Substitutions in a nanobody designed against a DUF4258 protein

The target is a DUF4258 domain-containing protein from the Patescibacteria group.

Target sequence: MKILTWTKHSKAKMRQHGLSESRVKRVINHPKRVEEGIADKTVALMQPAGTTKHPYEVWVMLQDTAKRRNIVSAWRYPGKTKSGEPLPPEILREFQSAPRF

Starting nanobody, numbered sequentially along the chain: QWQLVESGGGLVQAGGSLRLSCTASGRSLRIYVYGWYRQTAGNEREWVAYIINGIFEIYADSVKGRFTISRDNAKNTVYLQMNSLKPEDTAVYYCAADSNRGTIVVDGDNFDSWGQGTPVTVSS

Predicted starting complex, target first:
């Protein structure tokens, strides 16, 4: 079991997007997709959310070590992305803006 | 030319443990993700666990807390430690791997390389 830690950036993003620690943990425990992050040993997890009429996605970026899971960012994306297609620029900017340890 | 070879399957009583191994051989590229899947008769293969970029582990709900995926880079080997086995865990277990970095769709079509499978039977 890994110890969760939270960066200052992730906490700021969570406040900005109205995401609780509990909501972020639900994405971590039940992701629909995992995307490769930019920095070494990082992943971005996505869980679909919202309604059929108003879909969105909740994204969480993690950087793992053997004993620690560091939440480096989290956000809401208003819409749906498809696997196998380039990610929208808004999401790519989130990947790039996350801290690199 | 490369391939995945599973081992460690067999017959075990409910509540018992098995450790599956999967070794990649003949390859020249670093493996980005390993997965374990399983298949019961008459059903599609189902996802069990991934280990991504050598460190990020995720598990199907049915095995969380009982199964552990791990990797030995030096041996190009991934393991599945299966504890507290139930008759419902009876299946042919398949190892999968992909060297291409990219998107992993949980319980989706992610892999271009598969082993031939190792049968596991859990008796009551």

All structures and binding outcomes here are computed predictions, not measurements.

The first mutant, F56Y/V106Y, uses the starting nanobody as its template. Binder Phe56, in CDR2, rests against target Val34, Val43, Leu45, Leu62 and Arg69, while Val106, in CDR3, touches target Pro31 and pairs backbones with Lys32. The predicted verdict is strongly destabilizing for binding. No reliable pose emerges. Tyrosine may be too bulky at position 106, but neither substitution is tested alone.

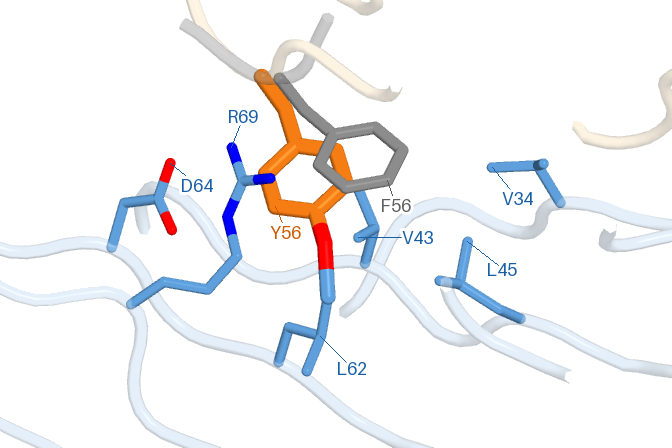
F56Y near target Val34, Val43 and Leu45, with the old side chain gray, the new one orange and target residues blue. These views use one predicted model apiece and draw its polar contacts as dashes; a bond that most other predictions lack is treated as absent in the text.

I104V/V105E alters CDR3, where Ile104 pairs backbones with target Val34 and Val105 lies against target Arg33. With these substitutions, the modelled association seems to deteriorate. Val104 keeps the backbone bond, and Glu105 stays against Arg33 while adding a hydrogen bond to target Ser83, so the contacts do not explain the loss.

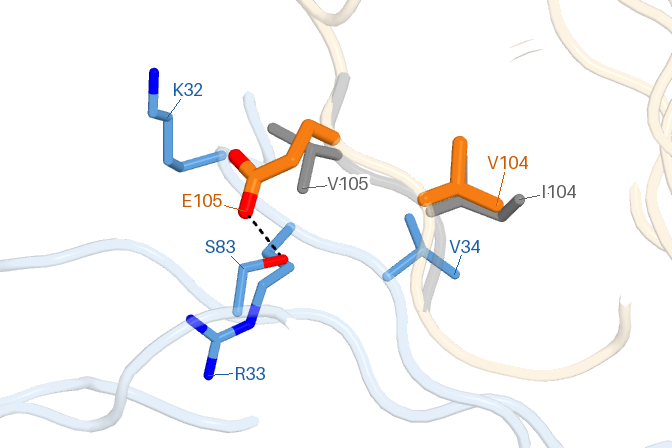
I104V/V105E beside target Arg33, Val34 and Ser83.

R101K/T103V changes CDR3 Arg101, which forms a salt bridge with target Glu36, and Thr103, which touches target Arg33 and hydrogen-bonds to Glu35. In the prediction, this mutant looks like a far worse binder than the template. Its placement is uncertain. Valine has threonine's shape without its hydroxyl, a plausible cost, though the lysine could also contribute.

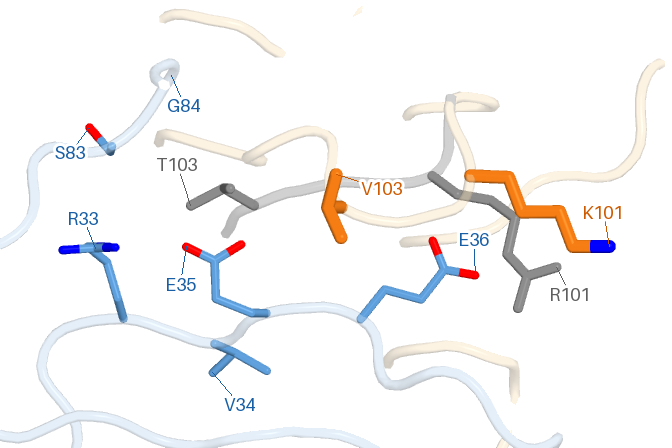
R101K/T103V laid onto the template's pose, near target Arg33, Glu35 and Glu36.

F56R/V106A replaces the binder's ring on the hydrophobic patch around target Val43, along with its valine beside target Pro31 and Lys32. Predicted affinity is severely compromised. No dependable pose is found, perhaps because arginine brings charge to a greasy surface while alanine offers less packing.

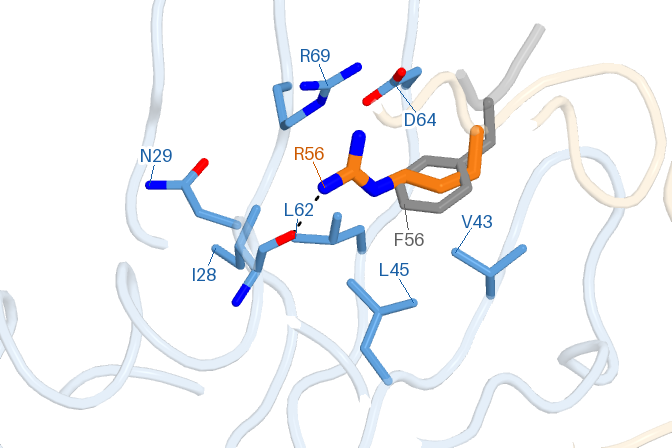
F56R among target Val43, Leu45, Leu62 and Arg69.

I104M changes only the binder residue whose backbone pairs with target Val34. If it is applied, binding is expected to go down sharply. The nanobody has no convincing placement. Isoleucine branches at its beta carbon, which favors an extended strand, and unbranched methionine may support that shape less well.

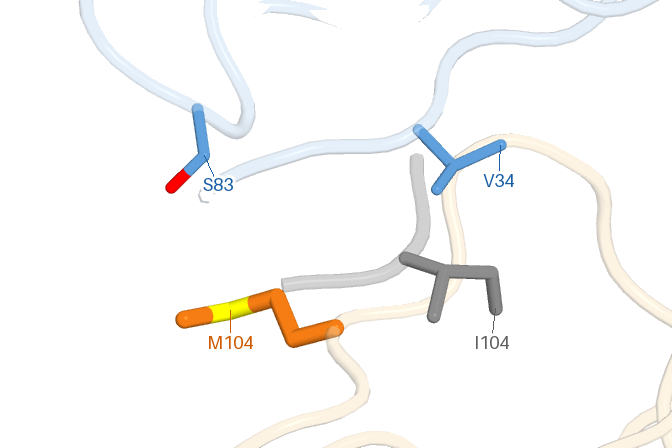
I104M laid onto the template's pose, with target Val34 and Ser83.

I104L puts an isomer of isoleucine in the same place opposite target Val34. The computed verdict is strongly destabilizing for binding, again without a trustworthy pose. Leucine preserves size and hydrophobicity but moves the branch outward. Since beta-branched valine kept the backbone bond, branching near the backbone probably matters here.

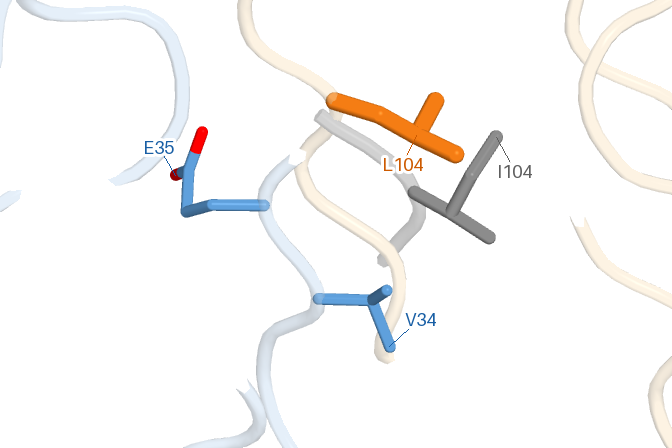
I104L beside target Val34 and Glu35.

Y32H/I52L changes CDR1 Tyr32, which leans on target Glu36, and CDR2 Ile52, which touches target Val34. With this pair, the modelled association seems to improve, and the mutant becomes the template. Target Glu36 now hydrogen-bonds to binder His32, touches Leu52 and pairs backbones with Gly102. The binder gives up hydrogen bonds from Ile55 to target Lys2 and from Lys64 to target Asn29, as well as Arg101's contact with Glu36. Longer backbone pairing may outweigh these losses, though neither substitution can be credited alone.

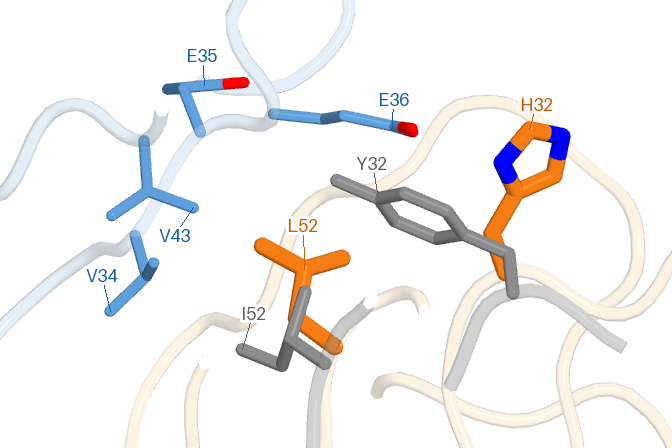
Y32H/I52L near target Val34 and Glu36.

R101Y replaces a CDR3 arginine that now has no consistent partner on the target. The mutant looks like a worse binder than the template in the prediction. Tyr101 finds no partner either, and binder Asp61, in the framework, loses a hydrogen bond to target His30. The effect may be indirect.

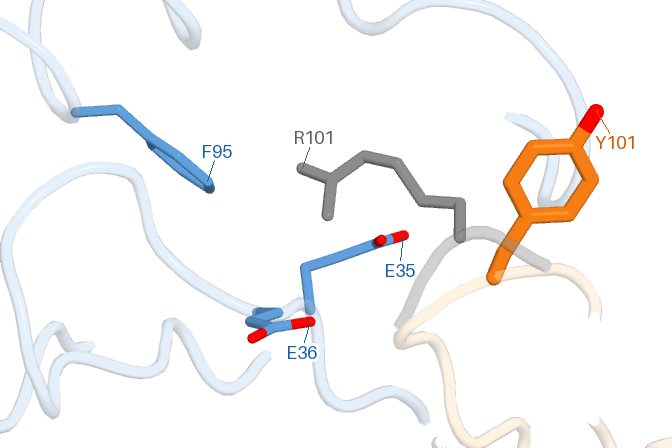
R101Y with target Glu35, Glu36 and Phe95.

T103K/V106D puts charges in place of binder Thr103, which meets target Arg33 and Glu35, and binder Val106, which pairs with target Lys32. Computed affinity is badly compromised. Lys103 takes over the backbone bond to target Val34 from Ile104, Asp106 makes no lasting contact, and binder Gly102 loses its bond to target Glu36. The CDR3 strand appears to slip out of register, and new contacts elsewhere, such as binder Glu57 with target Arg69, do not compensate.

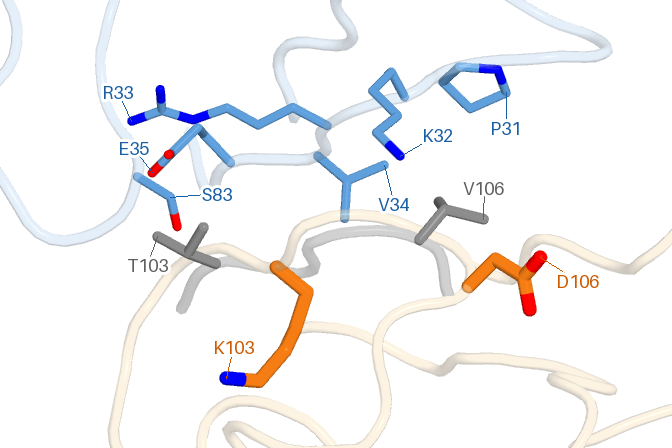
T103K/V106D along target Lys32, Arg33, Val34 and Glu35.

G102K adds a side chain to the CDR3 glycine that pairs backbones with target Glu36. If it is applied, binding is predicted to go up, so this mutant becomes the template. Lys102 only grazes Glu36, which gains a contact with binder Ile55 and loses its hydrogen bond to binder His32. These contacts offer no clear explanation, but replacing a flexible glycine may steady the loop.

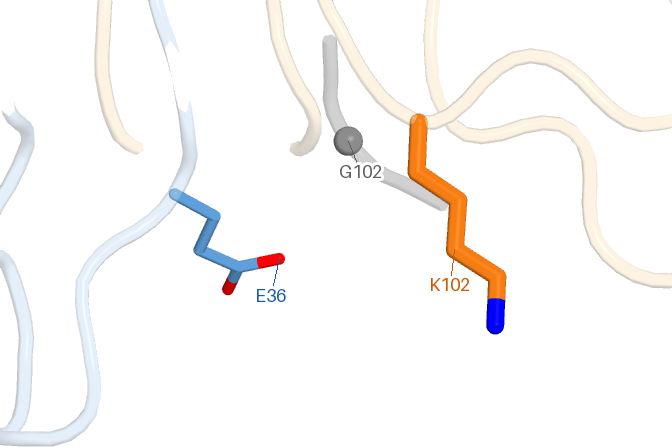
G102K beside target Glu36.

F56D swaps the binder's ring, now resting on target Val34, Val43 and Leu45, for a short acidic side chain. The predicted verdict is strongly destabilizing for binding. No credible pose remains. Aspartate probably cannot cover the patch, and burying its charge there would be costly.

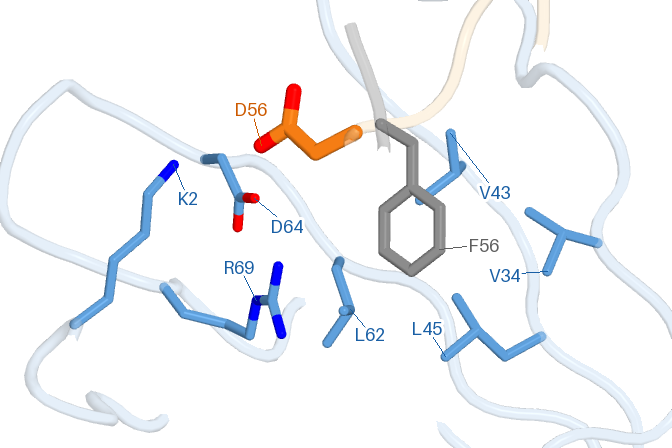
F56D laid onto the template's pose, near target Val34, Val43 and Leu45.

F56H/T103N changes that same ring and the binder threonine that hydrogen-bonds to target Glu35. With both substitutions, the modelled association seems to deteriorate greatly. The pose shifts: His56 leaves target Val34 and Leu45 and hydrogen-bonds to target Asp64 and the Lys41 backbone. Asn103 still touches Glu35 but bonds to target Ser83, and binder Val106 loses its backbone bond to target Lys32. The new polar partners may draw the binder away from its strand pairing.

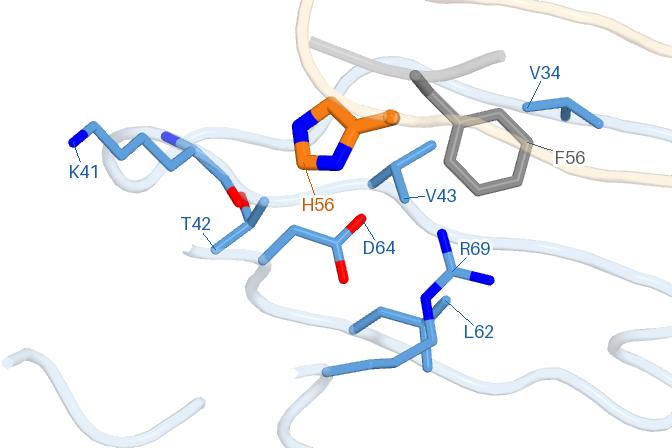
F56H near target Lys41, Val43 and Asp64.

I104V/V105E returns on the current template, where binder Ile104 both pairs with and packs against target Val34, and Val105 touches target Arg33. The mutant again looks like a worse binder than its template in the prediction. Glu105 gains a salt bridge to Arg33 and a hydrogen bond to target Ser83, while Val104 keeps only the backbone bond. The polar gains may not repay the lost packing and the cost of stripping water from glutamate.

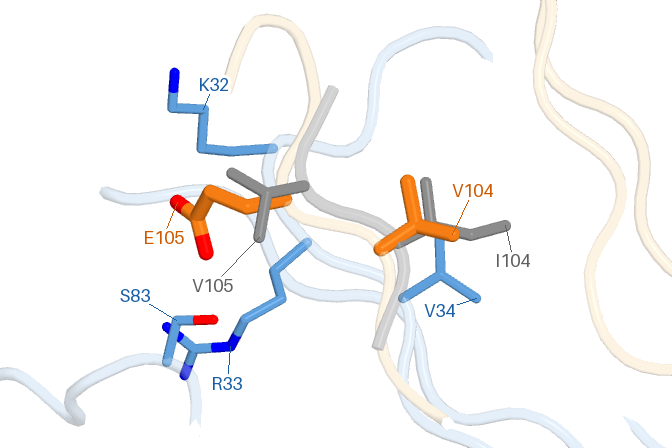
I104V/V105E with target Lys32, Arg33, Val34 and Ser83.

K102T replaces the binder lysine that brushes target Glu36. Predicted affinity is essentially unaltered, and the template keeps Lys102. Thr102 makes only glancing contact with target Val34, Glu35 and Glu36, and its similar showing suggests that lysine's charge is not what helps here.

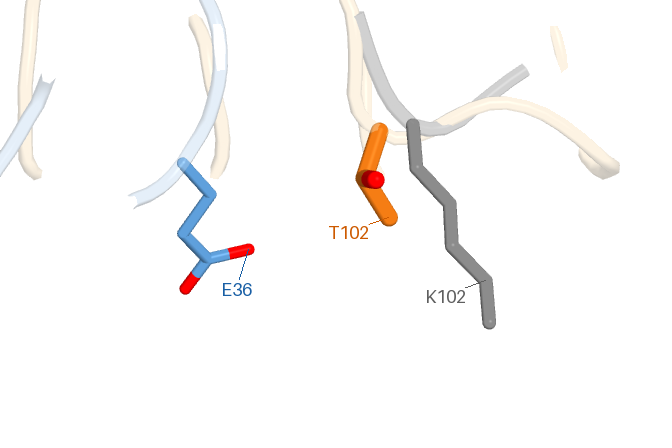
K102T beside target Glu36.

F56Y/K102A changes the binder's ring on target Val34, Val43 and Leu45, together with the lysine near target Glu36. If both are applied, binding is expected to go up, and the mutant becomes the template. Tyr56 covers the same patch, Ala102 sits against Glu36 and restores the backbone bond, and binder Arg101 reaches target Gly84. Alanine may combine a steadier loop with a close fit, although the credit cannot be divided. That tyrosine fits here also points toward V106Y as the first mutant's problem, albeit on a different template.

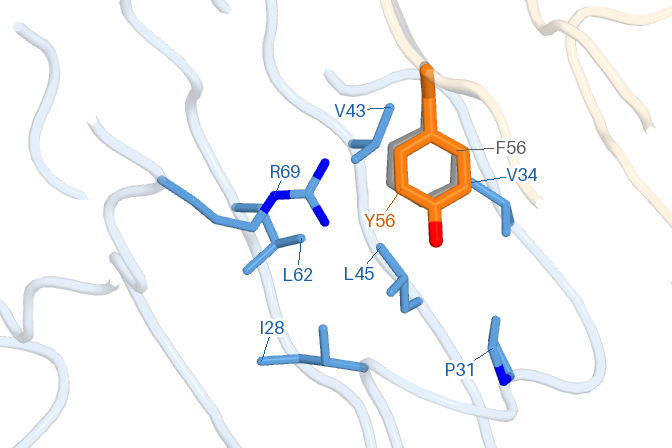
F56Y with target Val34, Val43, Leu45 and Leu62.

Y56I/T103N replaces binder Tyr56 on the hydrophobic patch and Thr103 against target Arg33 and Glu35. The computed verdict is strongly destabilizing for binding. The complex has no well-defined pose. Isoleucine may be a poor stand-in for a flat ring, but both mutants carrying T103N fare badly, so either substitution could be responsible.

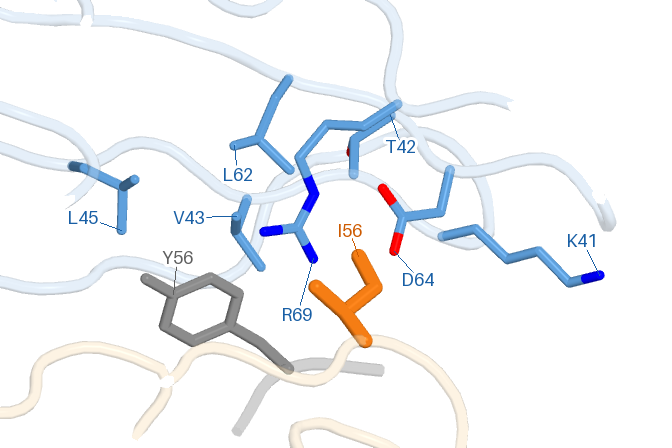
Y56I near target Val43, Leu45 and Leu62.

The best design overall carries Y32H/I52L/F56Y/G102A relative to the start. It is predicted to bind far better than the starting nanobody, with a confidently modelled interface.

Final sequence: QWQLVESGGGLVQAGGSLRLSCTASGRSLRIHVYGWYRQTAGNEREWVAYILNGIYEIYADSVKGRFTISRDNAKNTVYLQMNSLKPEDTAVYYCAADSNRATIVVDGDNFDSWGQGTPVTVSS

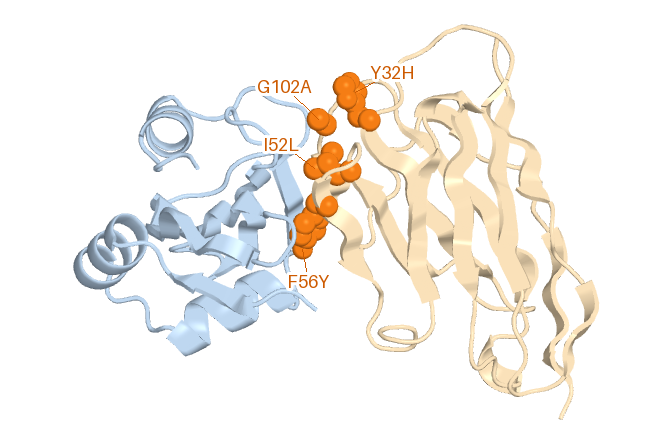
The final complex, with the target pale blue, the binder pale orange and the side chains that differ from the start as orange spheres.

The predictions favor a binder whose CDR3 runs along the target strand, with Ala102, Ile104 and Val106 pairing backbones with target Glu36, Val34 and Lys32, respectively. Position 102 seems to prefer a side chain to glycine, and a small one suffices, while 104 does best with beta-branched isoleucine. Between the paired residues, the favored designs keep Thr103 for its hydrogen bond to target Glu35 and Val105 against target Arg33.

In CDR2, the predictions favor phenylalanine or tyrosine at 56, covering target Val34, Val43 and Leu45, with binder Leu52, Asn53 and Ile55 gathered around target Glu36. Leu52 is supported only in combination with binder His32. They disfavor charge at 56, methionine or leucine at 104, and tyrosine at 101. On the weaker evidence of paired substitutions, they also disfavor histidine or isoleucine at 56 and the replacements tried for Thr103, Val105 and Val106, even where a new hydrogen bond or salt bridge appears.